# Fitting a minibinder to the helical face of a HIT domain

A tyrosine on one helix of the target, a HIT domain-containing protein from Actinomycetes, offers a binder both an aromatic ring to lie against and a hydroxyl group for hydrogen bonding. Around it spreads a largely nonpolar surface, the site for a 63-residue minibinder. All structures and changes in binding described here are computational predictions, not observations.

Target sequence: MREDASLNSVQRENDTCYVRLDNYPAAEGHVEVVPKRHVVSFFELTPREVLDAYALLVESQAELNSTHQPDGYTIGVNEGRAAGRTIDHLHIHLVPRHDGDVADPRGGIRQVLPGPSPDEWAG

Starting binder: SPARFLLERLKQAREDGDDERAIMLAFLAIVSANGNGFFDDDEDERELVEYAQEVLDEMLAAA

That tyrosine is the target's Tyr54. The starting binder surrounds it with Phe27 and Ile30 from its second helix and Leu56, Asp57 and Leu60 from its third. On one side, the second helix covers target Pro47, Val50 and Leu51; on the other, it reaches the strand carrying target Ile75. Each round applies changes to the best binder so far, called the parent, and is ranked against it.

## Round 1: glutamate 20 to aspartate, glutamine 53 to methionine

Changing glutamate 20 to aspartate and glutamine 53 to methionine gives a design that ranks better and becomes the parent. The shorter Asp20 still rests on target Pro47. Where Gln53 only grazes target Tyr54, Met53 forms a hydrogen bond to it through the backbone, and binder Asp57 now lies against the tyrosine too. A closer fit there may explain the gain, although neither change is tested alone.

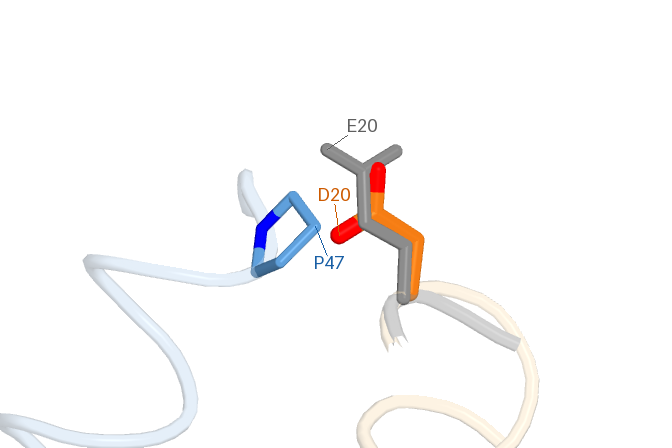
Glutamate 20 to aspartate beside target Pro47, with the old side chain gray, the new one orange and the target blue. Only one of the repeated predictions is pictured each time, with dashes for its possible hydrogen bonds; the text goes by what most predictions agree on, which may be fewer bonds.

## Round 2: glycine 37 to glutamate, leucine 56 to tryptophan

With glycine 37 changed to glutamate and leucine 56 to tryptophan, the design ranks far worse and is dropped. It cannot be placed reliably on the target. In the parent, the backbone of Gly37 hydrogen-bonds to target Arg110, and Leu56 leans on target Tyr54. Glutamate may restrict a loop that needs glycine's flexibility, or tryptophan may crowd the tyrosine.

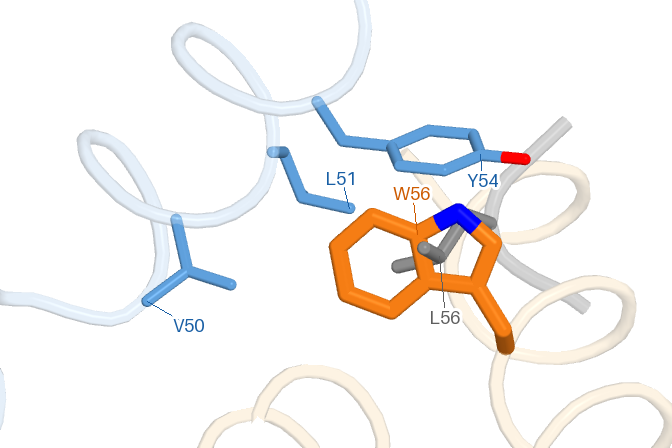
Leucine 56 to tryptophan, with target Val50, Leu51 and Tyr54.

## Round 3: isoleucine 23 to valine, phenylalanine 27 to tyrosine

The variant changing isoleucine 23 to valine and phenylalanine 27 to tyrosine ranks far worse, so the parent stands. Its placement is uncertain, leaving only the old contacts as a guide. Ile23 covers target Pro47, Val50 and Leu51, while Phe27 sits in a pocket of target Phe42, Val50, Tyr54, Leu57 and Ile92. Valine offers less nonpolar surface, and tyrosine may bury a hydroxyl without a partner.

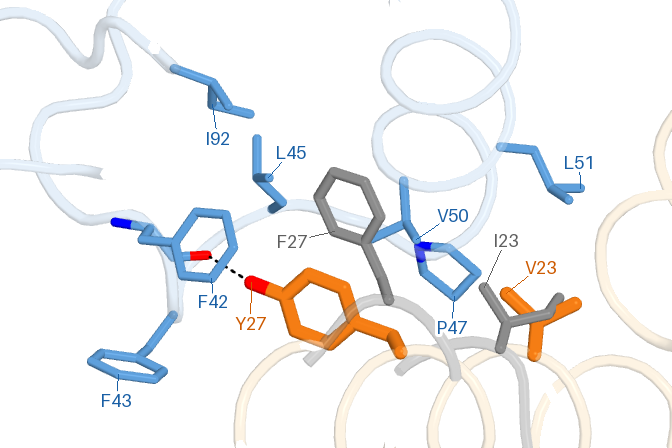
Phenylalanine 27 to tyrosine and isoleucine 23 to valine, near target Phe42, Pro47, Val50, Leu51 and Ile92.

## Round 4: asparagine 36 to threonine, leucine 60 to tryptophan

Asparagine 36 to threonine, paired with leucine 60 to tryptophan, ranks far worse, and neither change is kept. No dependable arrangement of the complex emerges. The parent's Asn36 merely brushes target Arg106, Gly107 and Gly108, whereas Leu60 fits against target Leu51 and Ala55. An indole ring may be too large for that spot, though threonine could also disturb the binder's loop.

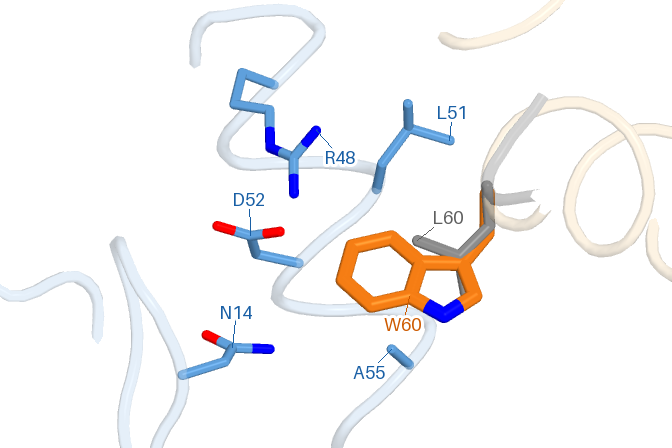
Leucine 60 to tryptophan, with target Arg48, Leu51, Asp52 and Ala55.

## Round 5: phenylalanine 27 to tyrosine, leucine 60 to phenylalanine

When phenylalanine 27 goes to tyrosine and leucine 60 to phenylalanine, the design ranks far worse and is discarded. It has no well-defined position on the target. The changes would bring a hydroxyl into the pocket beside target Val50 and a rigid ring against target Leu51 and Ala55. Both Tyr27 variants fare badly, suggesting that the pocket disfavors the hydroxyl, but each also alters another interface residue.

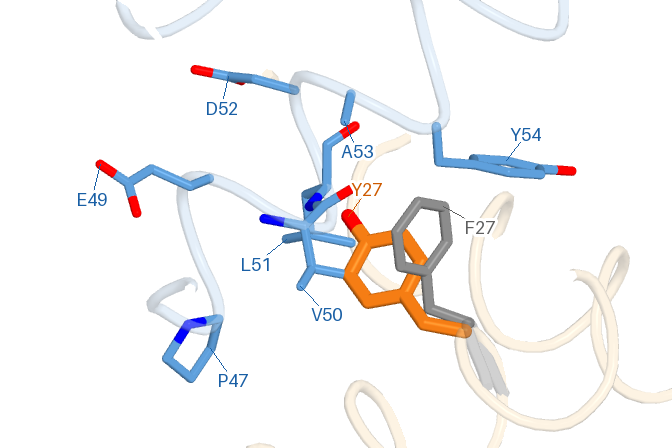
Phenylalanine 27 to tyrosine, laid onto the parent's pose, with target Val50, Ala53 and Tyr54.

## Round 6: asparagine 34 to methionine, asparagine 36 to arginine

Changing asparagine 34 to methionine and asparagine 36 to arginine leaves the rank about the same, and the parent is retained. Met34 keeps contact with target Ile75 but gives up asparagine's hydrogen bond to its backbone. Arg36 only skims target Gly107 and Gly108. Elsewhere, binder Val31 meets target Ile75, and binder Gly35 gains a backbone-to-backbone hydrogen bond with target Ile109, so gains and losses may cancel.

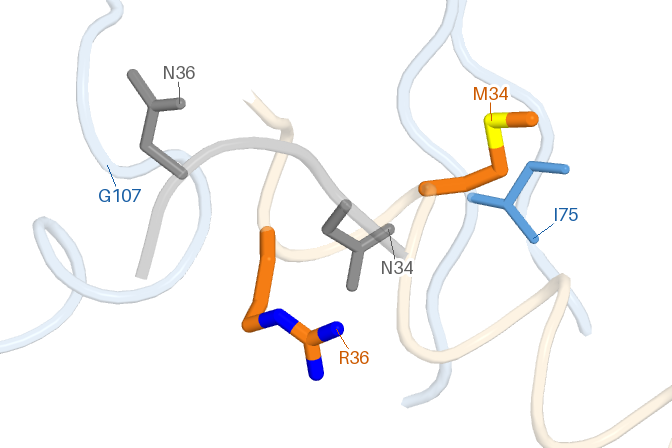
Asparagine 36 to arginine and asparagine 34 to methionine near target Ile75 and Gly107, with the parent laid onto the new pose.

## Round 7: phenylalanine 27 to methionine, alanine 63 to glutamine

The design changing phenylalanine 27 to methionine and alanine 63 to glutamine ranks far better, and both changes pass into the new parent. Met27 keeps the ring's contacts with target Phe42, Val50, Tyr54 and Leu57, while exchanging Ile92 for Ala53. Gln63 settles against target Leu51, which alanine scarcely reaches.

The binder also shifts, bringing its Leu28 onto target Phe42 and Phe43 and its Ile30 onto target Ile75. Methionine is nonpolar but flexible, so it plausibly fills the pocket while letting the whole helix seat more closely. Gln63 may contribute as well.

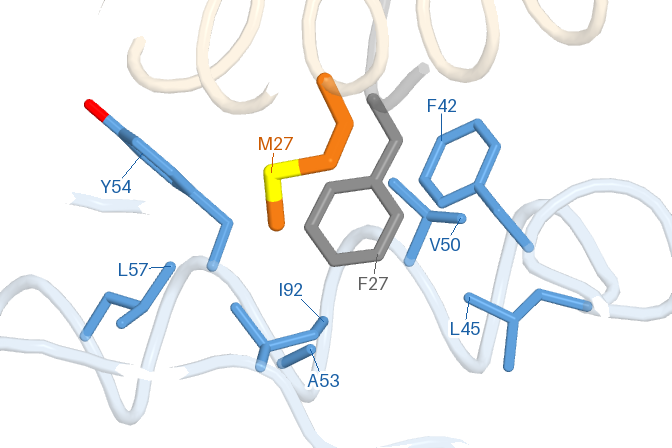
Phenylalanine 27 to methionine among target Phe42, Val50, Ala53, Tyr54, Leu57 and Ile92.

## Round 8: asparagine 34 to valine, aspartate 57 to valine

Taking asparagine 34 to valine and aspartate 57 to valine yields a design that ranks far worse and is set aside. How it would sit is unresolved. In the parent, Asn34 touches target Ile75, and Asp57 both lies against target Tyr54 and hydrogen-bonds to it. A valine side chain cannot make that bond, and its branching near the backbone may suit neither helix.

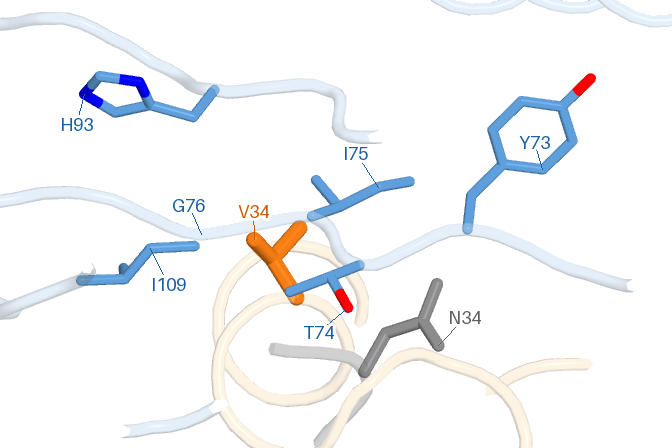
Asparagine 34 to valine, laid onto the parent's pose, with target Thr74, Ile75 and Gly76.

## Round 9: leucine 28 to isoleucine, leucine 56 to valine

Leucine 28 to isoleucine and leucine 56 to valine together rank far worse, leaving the parent in place. The variant lacks a trustworthy placement. The original Leu28 contacts target Phe42 and Phe43, and Leu56 contacts target Tyr54. Both replacements remain nonpolar, so the loss probably reflects shape, reach or a weaker preference for helix.

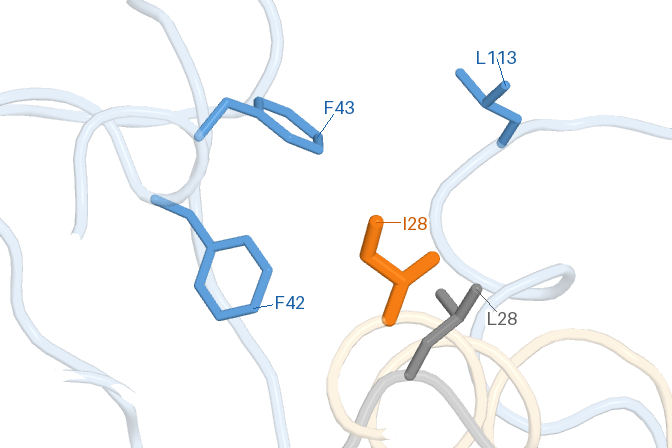
Leucine 28 to isoleucine, with target Phe42, Phe43 and Leu113.

## Round 10: serine 32 to aspartate, methionine 53 to glutamate

After serine 32 changes to aspartate and methionine 53 to glutamate, the design ranks far worse and is not kept. Position 32 makes no lasting target contact in either form, while Glu53 loses the backbone hydrogen bond to target Tyr54. The binder moves, separating its Leu28, Ile30 and Val31 from target Phe43, Ile75 and Val77, respectively. A new backbone bond between binder Gly35 and target Ile109 apparently cannot compensate.

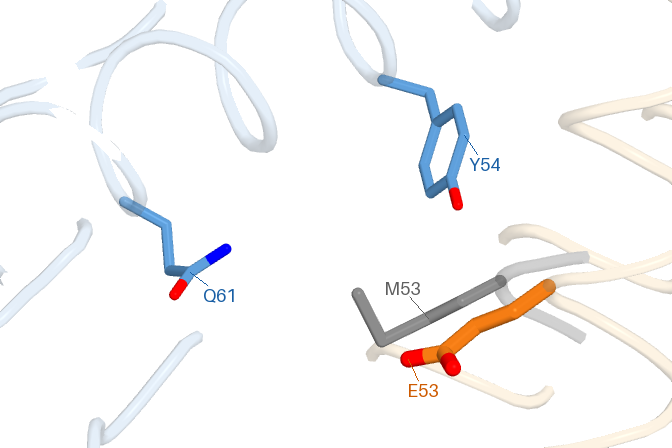
Methionine 53 to glutamate, with target Tyr54 and Gln61.

## Round 11: methionine 27 to phenylalanine, aspartate 42 to proline

A variant changing methionine 27 to phenylalanine and aspartate 42 to proline ranks worse, and the parent stays. Phe27 regains target Ile92 and loses Ala53, and the binder shifts so that its Ile30 leaves target Ile75. The binder's loop position 42 has no stable target contact before or after. This points toward methionine as the better pocket residue, although proline could act through the binder's fold.

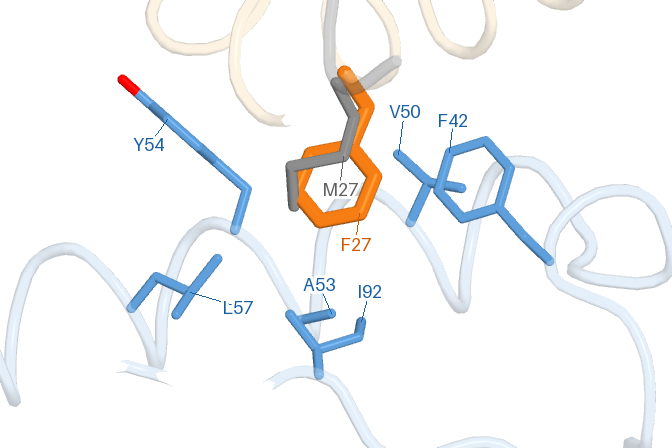
Methionine 27 to phenylalanine among target Phe42, Val50, Ala53, Tyr54, Leu57 and Ile92.

## Round 12: methionine 27 to phenylalanine, serine 32 to phenylalanine

Combining methionine 27 to phenylalanine with serine 32 to phenylalanine ranks worse, so neither is adopted. Phe27 again trades target Ala53 for Ile92, and Phe32, unlike serine, reaches target Phe42 and Val77. Yet the shifted binder loses the contacts of Leu28 with target Phe43, Ile30 with target Ile75 and Val31 with target Val77. The added ring seems not to repay those losses.

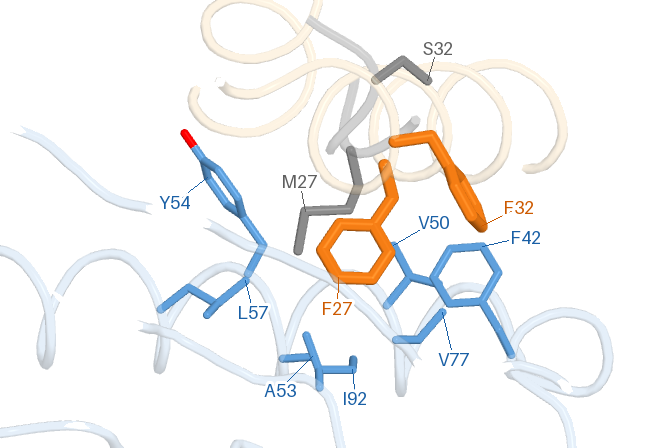
Methionine 27 to phenylalanine and serine 32 to phenylalanine, with target Phe42, Tyr54, Val77 and Ile92.

## Round 13: leucine 56 to alanine, leucine 60 to glutamate

With leucine 56 changed to alanine and leucine 60 to glutamate, the design ranks far worse and is dropped. Its position on the target is indeterminate. Both leucines flank target Tyr54 in the parent, and Leu60 also covers target Leu51 and Ala55. Alanine probably leaves a gap, while glutamate would set a charge against nonpolar surface.

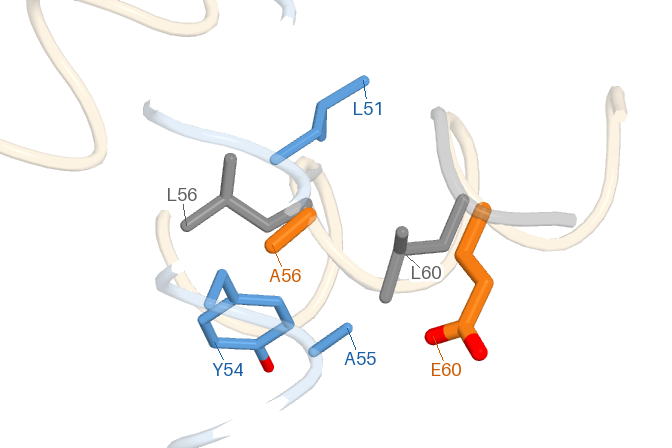
Leucine 60 to glutamate and leucine 56 to alanine, laid onto the parent's pose, with target Leu51, Tyr54 and Ala55.

## Round 14: isoleucine 23 to asparagine, phenylalanine 38 to tyrosine

Isoleucine 23 to asparagine, made alongside phenylalanine 38 to tyrosine, ranks far worse, and the parent is unchanged. Asn23 retains target Leu51 but loses Pro47 and Val50. Tyr38 grazes target Tyr73 from a position that previously had no lasting contact. As the binder shifts, its Met24 leaves target Pro47 and its Ile30 leaves target Ile75. A polar amide on the nonpolar patch is the likelier cause.

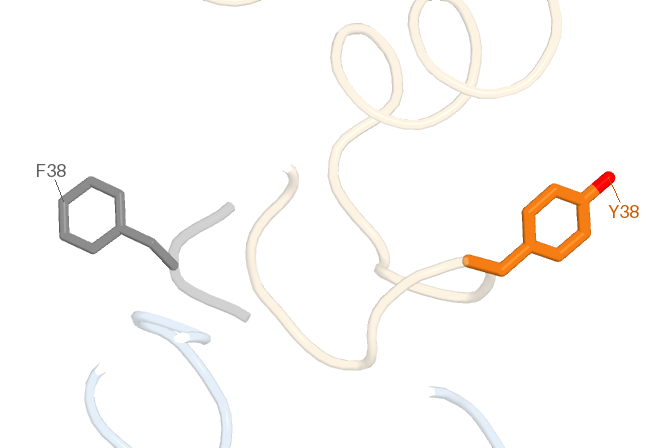
Phenylalanine 38 to tyrosine, with the parent laid onto the new pose and no target residue near enough to draw.

## Round 15: methionine 24 to tryptophan, methionine 53 to isoleucine

Changing methionine 24 to tryptophan and methionine 53 to isoleucine produces a design that ranks worse and goes no further. Met24 lies on target Leu45, Pro47 and Val50; Trp24 instead meets target Phe42 and Phe43 and hydrogen-bonds to the backbone of Leu45. Ile53 loses the backbone bond to target Tyr54, and a shift parts binder Val31 from target Val77. These losses appear to outweigh the new contacts.

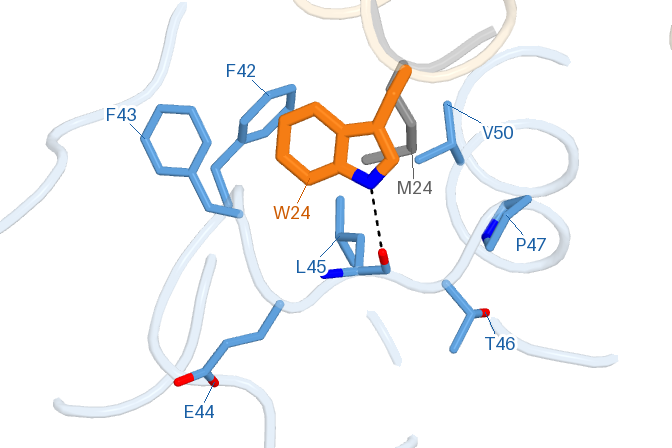
Methionine 24 to tryptophan, with target Phe42, Phe43, Leu45, Pro47 and Val50.

## Round 16: methionine 24 to tryptophan, leucine 28 to methionine

The pairing of methionine 24 to tryptophan with leucine 28 to methionine ranks far worse and is discarded. Trp24 touches target Phe42, Phe43, Leu45 and Val50 and bonds to the Leu45 backbone, but leaves Pro47. In the shifted complex, Met28 holds target Phe43 without Phe42. The contacts alone do not explain so large a drop.

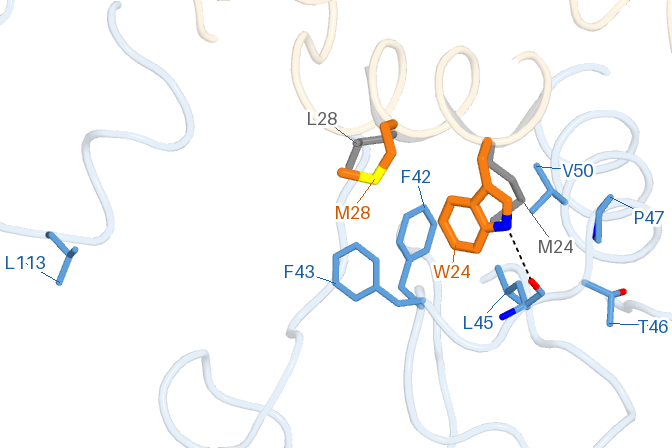
Methionine 24 to tryptophan and leucine 28 to methionine, with target Phe42, Phe43, Leu45, Pro47 and Val50.

## Round 17: isoleucine 30 to tyrosine, methionine 59 to valine

When isoleucine 30 goes to tyrosine and methionine 59 to valine, the design ranks far worse, so the parent remains. Tyr30 keeps target Tyr54 and Ile75 and adds Leu57, while Val59 still touches target Leu51. However, binder Leu28 comes away from target Phe42 and Phe43, and binder Val31 from target Val77. The larger ring may lever the second helix out of position.

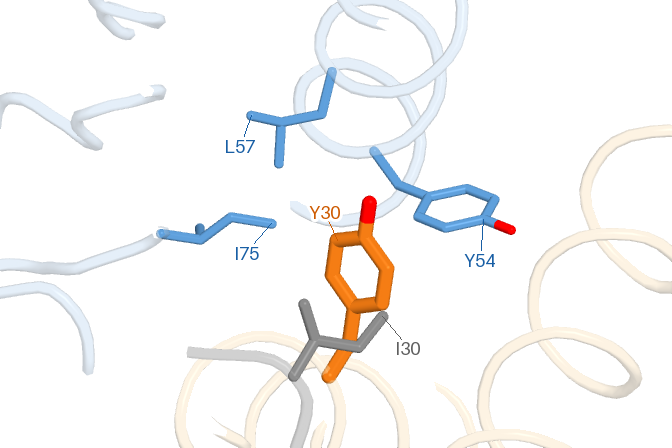
Isoleucine 30 to tyrosine, with target Tyr54, Leu57 and Ile75.

## Round 18: methionine 27 to phenylalanine, asparagine 36 to glutamine

Methionine 27 to phenylalanine with asparagine 36 to glutamine ranks far worse and is not carried forward. Phe27 once more reaches target Ile92 in place of Ala53. Gln36 brushes target Thr74, Gly108 and Ile109 instead of Arg106. Although binder Met53 now rests against target Tyr54, the shifted second helix loses its contacts with target Phe43, Ile75 and Val77. Every return to Phe27 separates binder Ile30 from target Ile75, suggesting that the ring alters how this helix sits.

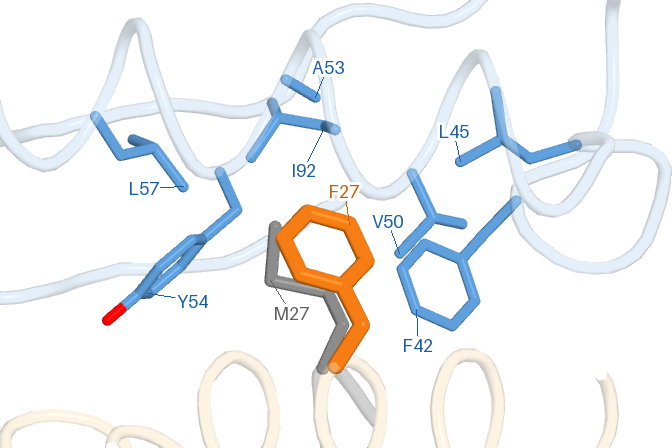
Methionine 27 to phenylalanine, with target Phe42, Leu45, Val50, Ala53, Tyr54, Leu57 and Ile92.

## The design with Asp20, Met27, Met53 and Gln63

The best design comes from round 7 and ranks far better than the start, with a confidently predicted interface. It carries glutamate 20 to aspartate, phenylalanine 27 to methionine, glutamine 53 to methionine and alanine 63 to glutamine.

Final binder: SPARFLLERLKQAREDGDDDRAIMLAMLAIVSANGNGFFDDDEDERELVEYAMEVLDEMLAAQ

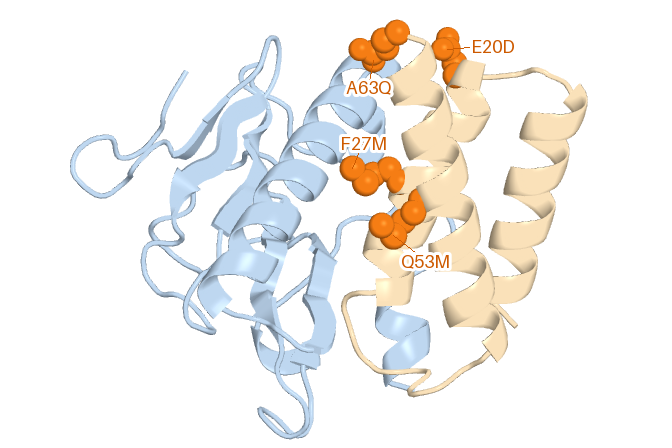
The final complex, with the target pale blue, the binder pale orange and the side chains that differ from the start as orange spheres.

## What the predictions favor

Because the changes come in pairs, preferences at single positions remain inferences. The predictions favor a flexible, nonpolar methionine at binder position 27, in the pocket formed by target Phe42, Val50, Ala53, Tyr54 and Leu57. Around it they favor moderately sized nonpolar side chains: Ile23 and Met24 over target Pro47 and Val50, Leu28 against target Phe42 and Phe43, and Ile30 and Val31 on target Ile75 and Val77.

On the third helix, the favored arrangement encloses target Tyr54 with Leu56 and Leu60 and supplies hydrogen bonds from Asp57 and the backbone of Met53. Binder Met59 and Gln63 cover target Leu51. Position 34 appears more tolerant, since a variant with methionine in place of asparagine ranks level with its parent.

The predictions disfavor designs with polar groups at binder positions 23, 27 or 60, bulky rings at 24, 30, 56 or 60, or shorter side chains at 56. Several variants gain a contact yet rank worse as others slip away, so expected binding is best when the second helix stays seated along its length while the third holds the target's Tyr54.